# Reading a nanobody interface on a copper-binding helix bundle

The surface this nanobody covers runs across the helices of a four-helix bundle copper-binding protein from Mucilaginibacter and onto the target's C-terminal tail. All structures and binding outcomes here come from computation, and none has been measured.

Target: MNDQERGIILRLLSCVKACEECIKACHNERDNVQFKYCIELCKDNIDVCAQSDRLLQRGSEIAYQFLALCEEVCRKCAKECRRHAQQEYCLKCAEVCLACAYICHDYHEPFQLKYV

Starting nanobody: QVQLVESGGGLVQPGGSLRLSCAASGFTGDPYAMGWFRQDPGKEREFVAALNWFTGKTAYADSVKGRFTISRDNAKNTLYLQMNNPKPEDTAVYYCARLDPAARGISISRFAYWGQGTQVTVSS

Predicted starting complex, target first:
């Protein structure tokens, strides 16, 4: 497992933790119906991030395609959490998820500038 | 309000050095990429250098490779351009830029936030 993959795994685990904290905080809100979709996406994101971690650790050939899915779920989760950015835990979750999406993207499409 | 503020521009002699700084404020979360561009009067803005904030990987225009170095300070949310051995053709207004957070990859056309620029003049 190379340094890029180690870096991705650290970001995936941070994203799982941020989503778990976001879910917990959303459940503690007095009127939490408005957070239902945010909670659902955070749960989905935990699942895809955890599976991405397992695939990378064993060198699975499907990790490429799965991290593309993980990127999309991270972006969707970040977008929904940002709609609740007045809540500190939602804003932090959105930031962590978006950073994770960038790292997942770099796994499939290495940094290069197209119009030099 | 989001803001990029360049500093460190000025007059420099050929063969000298100058370091540009770009302070970012008001943004939520880290950038995907940041970069430096420059512009002569009457010309289009041209790419100078870019940095992937998460991987540390860099890209340079051919005209500055080996002379300029892009770097960052994560703790200060600050981007740098170290300009070594500048030439008269490096005279321009230098702009700091940050990639659109919605960009899926790093491309020149997706830089969305810009500073006001800092003048660099290399004496002839």
């Amino acid at each position: 497992m190379n340094d890029q993959e180690r870096g991705i795994i650290l970001r995936l685990l941070s994203c799982v933790k941020a989503c778990e904290e976001c879910i917990k905080a959303c459940h503690n809100e007095r009127d939490n119906v408005q957070f239902k979709y945010c909670i659902e996406l955070c749960k989905d994101n935990i699942d895809v991030c955890a599976q991405s971690d397992r695939l990378l650790q064993r060198g699975s050939e499907i990790a490429y395609q799965f991290l593309a899915l993980c990127e999309e779920v991270c972006r969707k989760c970040a977008k929904e959490c940002r709609r609740h950015a007045q809540q500190e835990y939602c804003l932090k979750c959105a930031e962590v998820c978006l950073a994770c999406a960038y790292i997942c993207h770099d796994y499939h499409e290495p940094f290069q500038l197209k119009y030099v | 309000q989001v803001q990029l503020v360049e500093s460190g521009g000025g007059l420099v002699q050929p063969g000298g050095s100058l370091r540009l700084s770009c302070a970012a404020s008001g943004f939520t979360g880290d950038p995907y990429a940041m970069g430096w561009f420059r512009q002569d009067p009457g010309k289009e803005r041209e790419f100078v250098a870019a940095l992937n904030w998460f991987t540390g990987k860099t890209a340079y225009a051919d005209s500055v490779k080996g002379r300029f170095t892009i770097s960052r300070d994560n703790a200060k949310n600050t981007l740098y351009l170290q300009m070594n051995n500048p030439k008269p053709e490096d005279t321009a207004v230098y702009y700091c830029a940050r990639l659109d957070p919605a960009a899926r990859g790093i491309s020149i056309s997706r830089f969305a936030y810009w500073g006001q620029g800092t003048q660099v003049t290399v004496s002839s």

Numbering is sequential along each chain, not by an antibody scheme, and substitutions are always in the binder. At the start, the binder's CDR loops meet a largely nonpolar helical patch at target A99, Y102 and I103, with charged R11, E72, R75 and D106 nearby. On the tail, the binder covers target F111, L113 and Y115.

## F54N + G105Q

Binder F54 in CDR2 packs against target R11, A99, Y102 and I103, while binder G105 in CDR3 grazes target H105. Is F54N + G105Q likely to make the binder stickier?

Yes, it is predicted to be stickier, and becomes the running best. N54 keeps little of the ring's contact, but Q105 reaches target K114. That new hold on the tail may outweigh the lost packing, though neither substitution is tested alone.

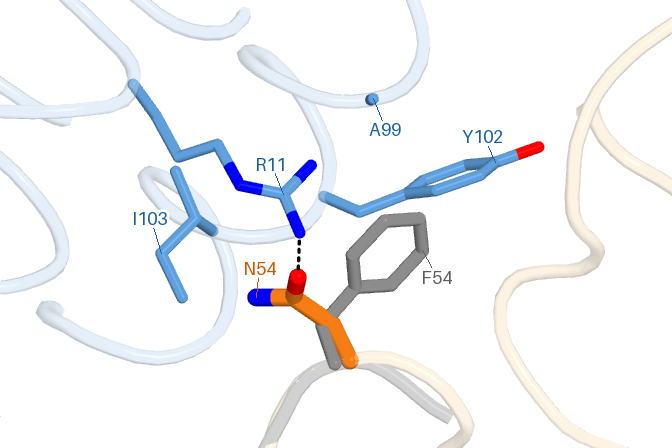
F54N beside target R11, A99, Y102 and I103, with the old side chain gray, the new one orange and target residues blue. In every panel, a dashed line is a polar contact in that particular model; only those that persist from model to model count as bonds in the text.

## Y32L + L51R

Binder Y32 in CDR1 packs on target Y102, H105, D106 and F111 and hydrogen-bonds to D106. Binder L51 in CDR2 brushes target F111. Does this design bind more tightly or more loosely than the running best?

Far more loosely, by prediction, and no reliable complex emerges. Leucine lacks tyrosine's ring and hydroxyl, and arginine puts a charge in a hydrophobic residue's place. Either could be responsible.

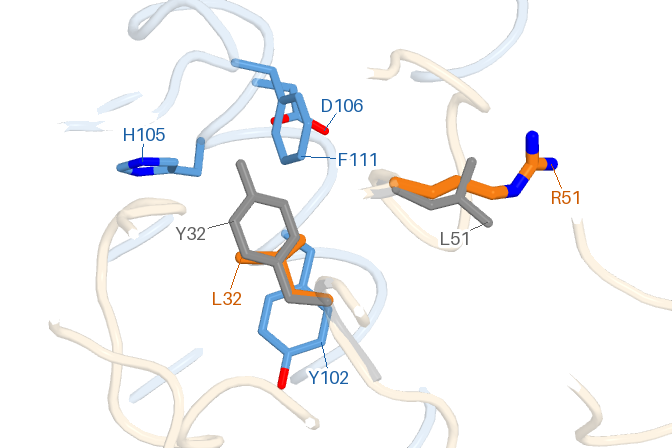
Y32L + L51R overlaid on the earlier pose, near target Y102, H105, D106 and F111.

## Y32N + L51F

The same binder positions change, Y32 with its broad contacts and L51 at the edge of target F111. Would you class this pair as affinity-enhancing, affinity-reducing or neutral?

It is predicted to be strongly affinity-reducing, with no dependable placement. Asparagine can hydrogen-bond but is probably too short to stand in for tyrosine, and F51 may crowd its own loop.

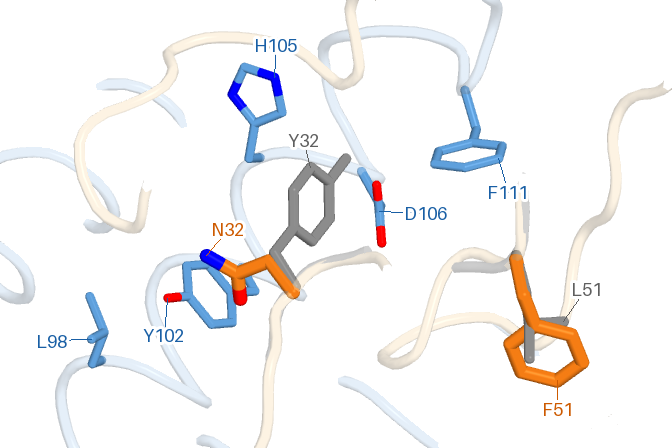
Y32N + L51F overlaid on the earlier pose, near target L98, Y102, D106 and F111.

## G29E + A103V

Binder G29 in CDR1 lies lightly against target E95, and binder A103 in CDR3 against target R75. Are these larger side chains likely to add stickiness?

No, the design is expected to be much less sticky, and its position is uncertain. Glutamate may be repelled by target E95, or branched valine may disturb CDR3.

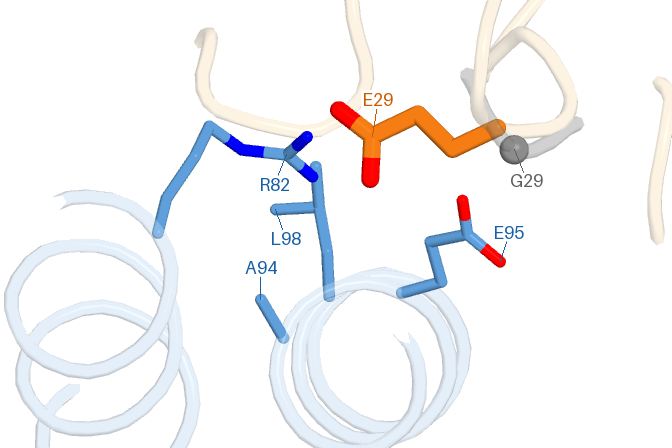
G29E overlaid on the earlier pose, near target R82, E95 and L98.

## N52L + P101R + R104K

Binder N52 in CDR2 hydrogen-bonds to target D106 and packs on target F111. In CDR3, the P101 backbone bonds to target R75, while R104 lies against that arginine and forms a salt bridge with target E72. Is binding tighter or looser with all three replaced?

The prediction is far looser, with no trustworthy arrangement. Leucine cannot make N52's side-chain hydrogen bond, and R101 trades a rigid residue for more positive charge near target R75. Lysine keeps R104's charge but lacks its flat tip. Their effects cannot be separated.

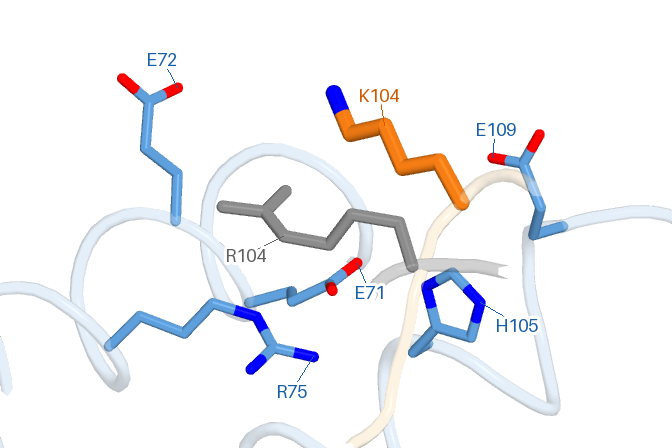
R104K near target E71, E72, R75 and H105.

## N54L + I106F

Binder N54 skims target R11 and I103. Binder I106 in CDR3 packs on target F111 and L113 and makes a backbone hydrogen bond with target K114. Does this pair enhance affinity, reduce it or leave it alone?

It sharply reduces predicted affinity. L54 packs on target A99 and Y102, and F106 adds target Q112 to the old contacts. Elsewhere some contacts form, but binder T28 and P101 lose hydrogen bonds to target R82 and R75. The added bulk may shift the binder, though the contacts do not explain so large a drop.

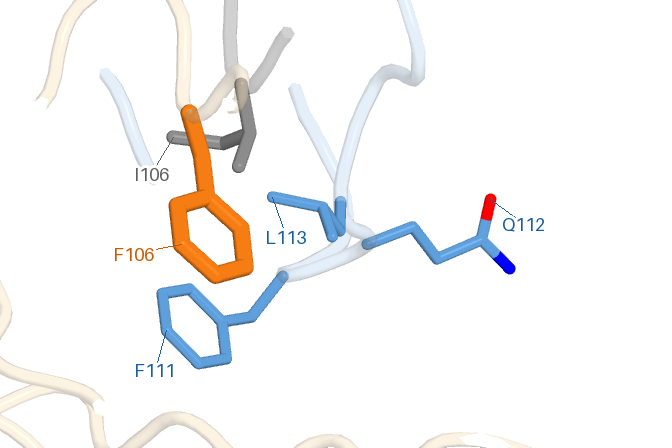
I106F beside target F111, Q112 and L113.

## Y32I + N54R

Binder Y32 bonds to target D106 and packs around target Y102, while binder N54 sits loosely by target R11 and I103. Is this pair likely to make a stickier binder?

No, it is modelled as much less sticky and finds no convincing pose. Isoleucine offers neither ring nor hydroxyl, and R54 could bring like charge toward target R11.

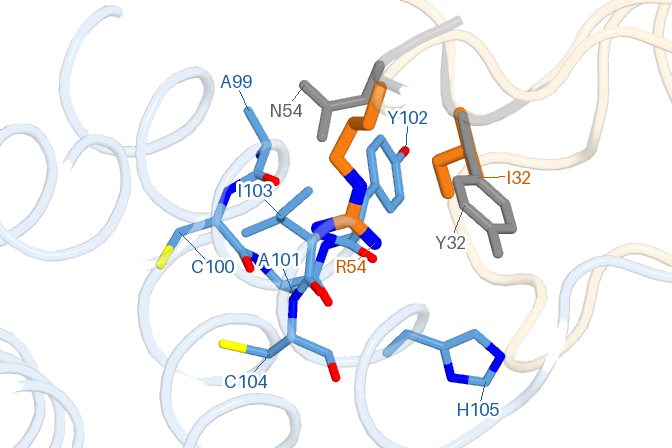
Y32I + N54R overlaid on the earlier pose, near target A99, Y102, I103 and H105.

## G29A + N52F

Binder G29 has slight contact with target E95, and binder N52 joins target D106 and F111. Will the binder hold more tightly or more loosely?

Much more loosely, the prediction says, leaving its placement unresolved. Phenylalanine might suit target F111, but it would leave the acidic D106 without this hydrogen-bond partner. A cost from G29A cannot be excluded.

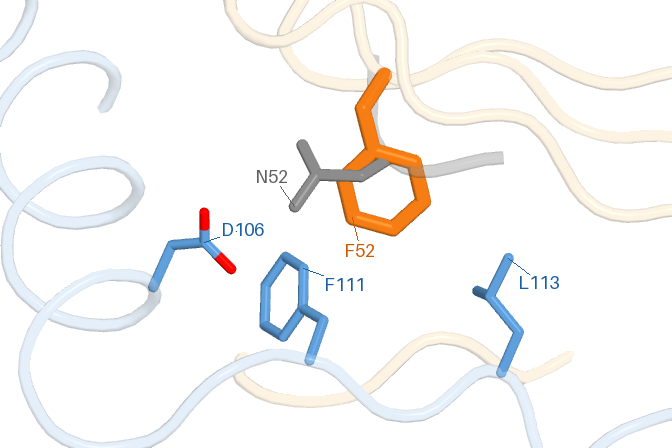
N52F near target D106, F111 and L113.

## P31E + Y32F

Binder P31 in CDR1 just reaches target Y102, next to binder Y32 and its bond to target D106. Is this design affinity-enhancing, affinity-reducing or neutral?

It is computed to be strongly affinity-reducing, without a credible complex. F32 keeps the ring, so the missing hydroxyl may matter, but replacing proline with a flexible, charged residue could also unsettle CDR1.

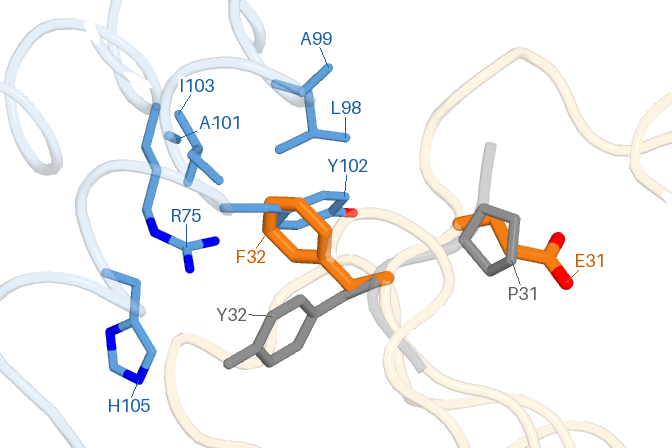
P31E + Y32F overlaid on the earlier pose, near target L98, A99, Y102 and I103.

## I106V + S107F

Binder I106 rests on target F111 and L113, and its CDR3 neighbor S107 hardly meets target L113 and K114. Is this design likely to be stickier?

Yes, it is predicted to be stickier and becomes the running best. V106 keeps isoleucine's contacts, while F107 packs on target K114 and V116. Binder Q105 now hydrogen-bonds to K114, and binder I108 gains a backbone bond to it and packing on target L113. Together the substitutions appear to seat CDR3 more closely along the tail, with the ring covering nonpolar surface that serine could not.

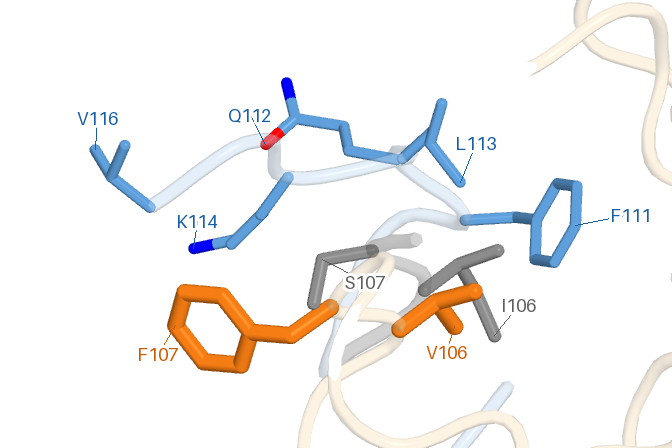
I106V + S107F beside target F111, L113, K114 and V116.

## A102T + Q105G

Binder A102 in CDR3 grazes target R75, and binder Q105 both packs on and hydrogen-bonds to target K114. Does this pair tighten or loosen binding?

It loosens predicted binding greatly, and no pose is well supported. Glycine removes the side chain that holds target K114 and makes the loop more flexible, a plausible cause, although A102T may contribute.

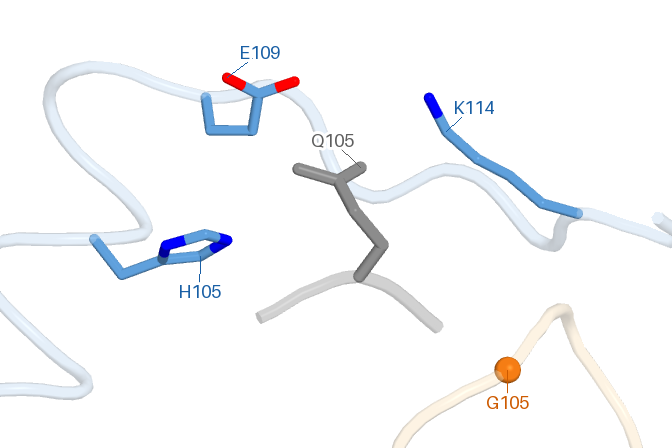
Q105G overlaid on the earlier pose, near target H105, E109 and K114.

## T28H + N54F + A102T

Binder T28 in CDR1 hydrogen-bonds to target R82 and packs on target L91 and E95. Binder N54 is in faint contact with target R11, I103 and D106, as is binder A102 with target R75. How would you classify the effect on affinity?

It is affinity-reducing in the prediction. H28 keeps the packing but not the bond, F54 returns to its starting patch, and T102 finds no steady partner. Binder Y32 leaves target F111, binder V106 leaves target L113, and binder P101 bonds to target Y102 instead of R75. Fitting the ring here may displace the other loops.

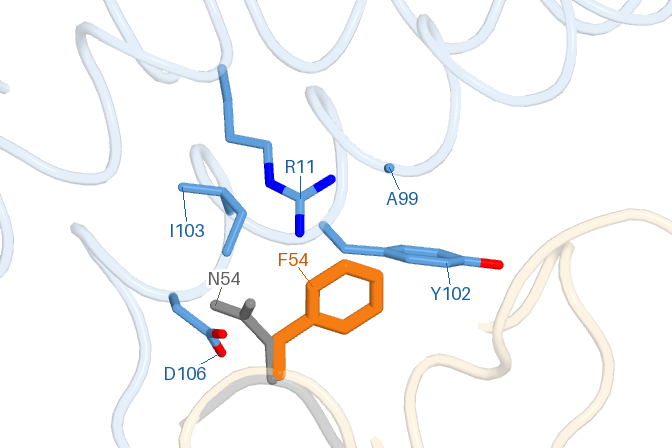
N54F beside target R11, A99, Y102, I103 and D106.

## D30P + Y32F + T58V

Binder D30 in CDR1 brushes target Y102, binder Y32 bonds to target D106, and binder T58 in CDR2 brushes target F111. Are three less polar residues likely to be stickier?

No, the design is expected to be far less sticky, with no settled pose. The tyrosine hydroxyl is missing again, but proline could also distort CDR1, so the cause remains open.

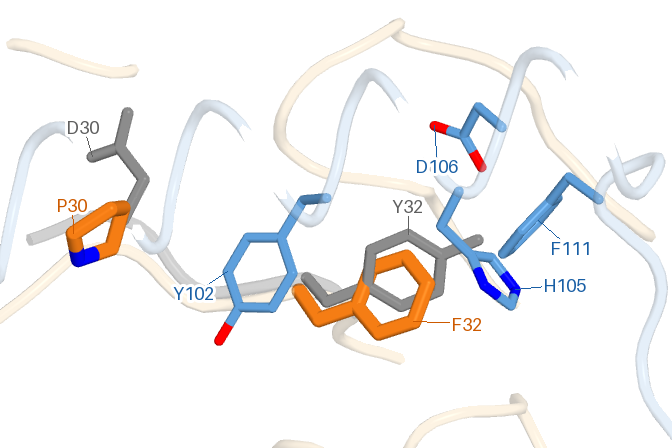
D30P + Y32F near target Y102, H105, D106 and F111.

## N54F + A102T

Binder N54 and A102 make only glancing contacts, near target R11 and R75 respectively. With binder T28 left in place, is binding tighter or looser than in the running best?

It is predicted to be far looser. F54 again packs on target R11, A99, Y102 and I103, and T102 has no lasting contact. Binder Y32 leaves target F111, while binder P101 and Q105 lose their bonds to target R75 and K114. T28H evidently softened this pair's cost, for reasons its contacts do not show.

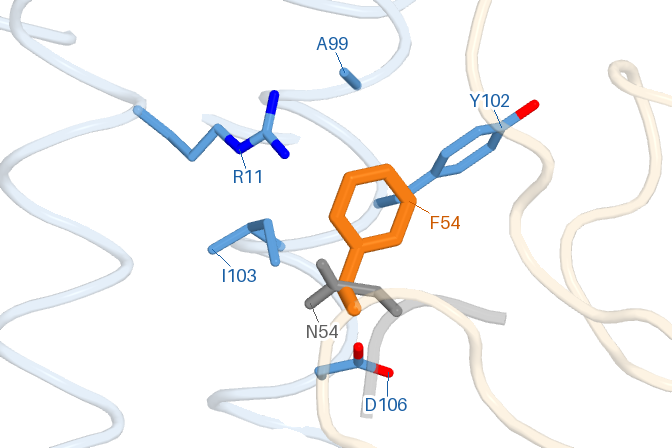
N54F among target R11, A99, Y102, I103 and D106.

## D30G + Q105G + V106I

Binder D30 is at the fringe of target Y102. Binder Q105 holds target K114, and binder V106 packs on target F111 and L113. Should this design enhance affinity, reduce it or be neutral?

Predicted affinity falls steeply, and the binder cannot be placed reliably. Isoleucine made the same contacts as valine earlier, so suspicion falls more on the glycines, which loosen two loops and remove a hold on target K114.

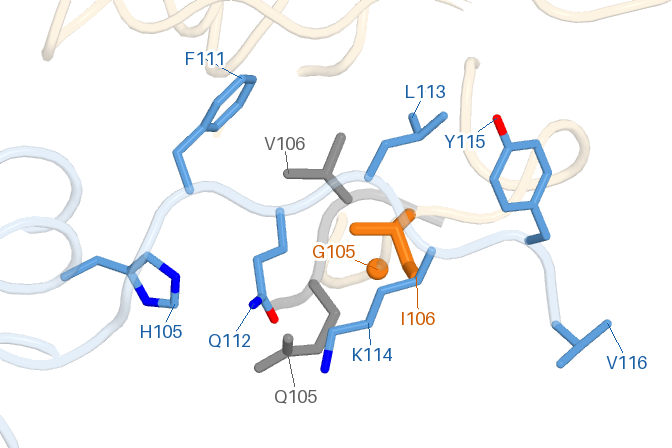
Q105G + V106I overlaid on the earlier pose, near target F111, L113 and K114.

## G29L + N54F + A102T

Binder G29 only skims target E95, as binder N54 does target R11, I103 and D106, and binder A102 does target R75. Is this combination likely to make the binder stickier?

Yes, it is predicted to be stickier and becomes the running best. L29 has no steady target contact, yet the interface rearranges. F54 now packs on target Q4, G7, I8 and I103, and T102 on target L98. Binder D30 forms a salt bridge with target R11, and binder P31 packs on target A99 and Y102, while binder Y32 lets go of target H105 and D106.

Only G29L separates this design from N54F + A102T, so it makes the difference in this setting. Leucine probably acts indirectly, reshaping CDR1 so that it takes the patch around target A99 and the ring settles elsewhere.

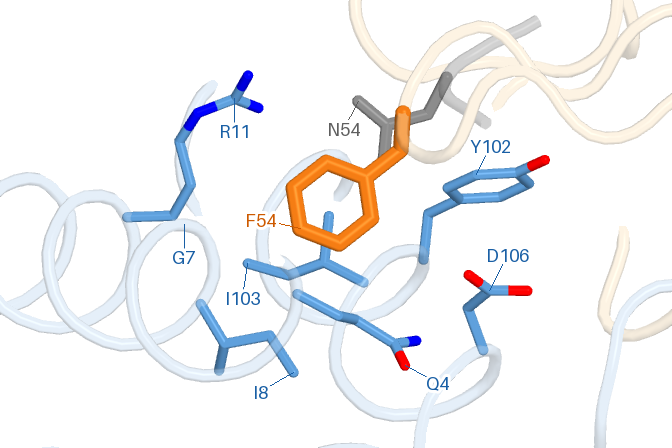
N54F beside target Q4, G7, I8, R11 and I103.

## N52W + F54Y

Binder N52 now hydrogen-bonds to target Y102 and D106 and packs on target F111. Binder F54 lies on target Q4, G7, I8 and I103. Do these larger aromatics bind more tightly or more loosely?

Far more loosely, as modelled. W52 packs on target F111, Q112 and L113 but makes neither hydrogen bond. Y54 moves to target R11, A99 and I103, while binder P31 loses packing and binder Y32 loses its bond to the target A99 backbone. The extra bulk seems to undo the fit of CDR1.

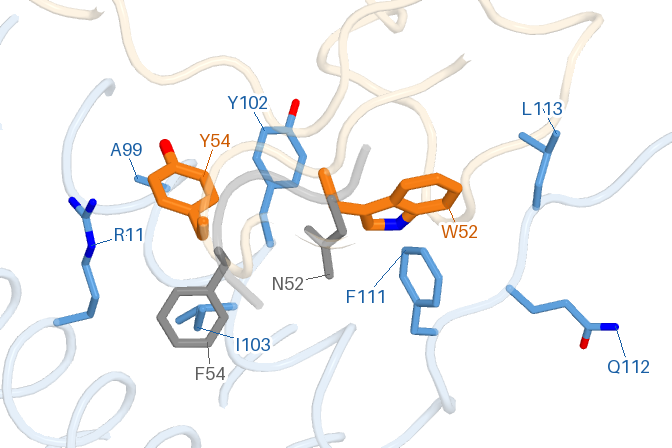
N52W + F54Y beside target R11, A99, I103, F111 and L113.

## D30K + T55A

Binder D30 pairs with target R11, and binder T55 in CDR2 packs on target Q4. Is this design affinity-enhancing, affinity-reducing or neutral?

It is predicted to be strongly affinity-reducing, with no reliable pose. Lysine probably turns the attraction to target R11 into repulsion, and alanine offers target Q4 less surface.

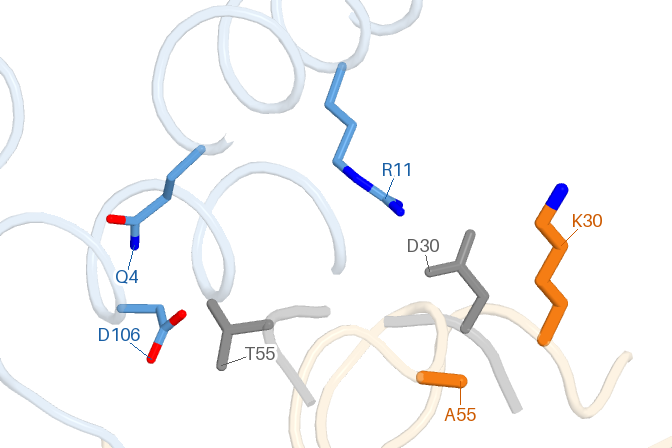
D30K + T55A near target Q4, R11 and D106.

## What this target wants from a binder

The best design overall carries G29L, A102T, G105Q, I106V and S107F, with F54 restored. It is predicted to bind far better than the start, with a confidently modelled interface.

Final nanobody: QVQLVESGGGLVQPGGSLRLSCAASGFTLDPYAMGWFRQDPGKEREFVAALNWFTGKTAYADSVKGRFTISRDNAKNTLYLQMNNPKPEDTAVYYCARLDPTARQVFISRFAYWGQGTQVTVSS

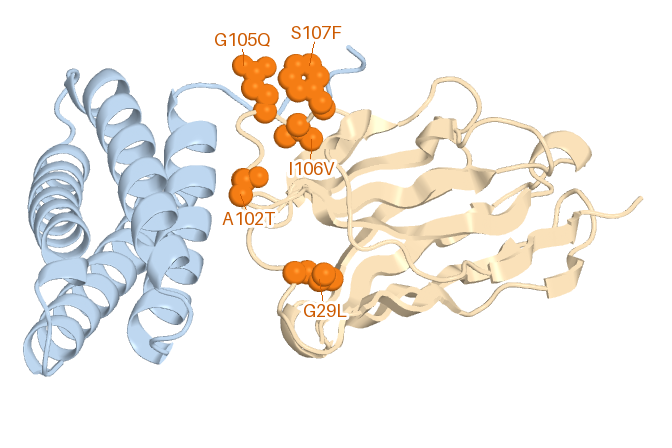
The final complex, with the target pale blue, the binder pale orange and side chains that differ from the start as orange spheres.

Along the tail, the predictions favor a CDR3 that makes backbone bonds with target K114. Binder Q105 and aromatic F107 flank that lysine, while aliphatic V106 and I108 cover target F111, L113 and Y115.

On the helices, they favor opposite charges: binder D30 against target R11, and binder R104 against target E72. Binder P31 and Y32 cover target A99 and Y102, and small, polar N52 bonds to target Y102 and D106. Binder F54 is favored when it lies by target G7 and I8, an arrangement seen here with binder L29.

The predictions disfavor designs that replace binder Y32, put a hydrophobic residue at 52, return 105 to glycine or bring positive charge toward target R11. These changes always came with others, so each warning is an inference. Extra bulk at binder position 54 also deserves caution when it lands on target A99, where added packing repeatedly came with contacts lost elsewhere.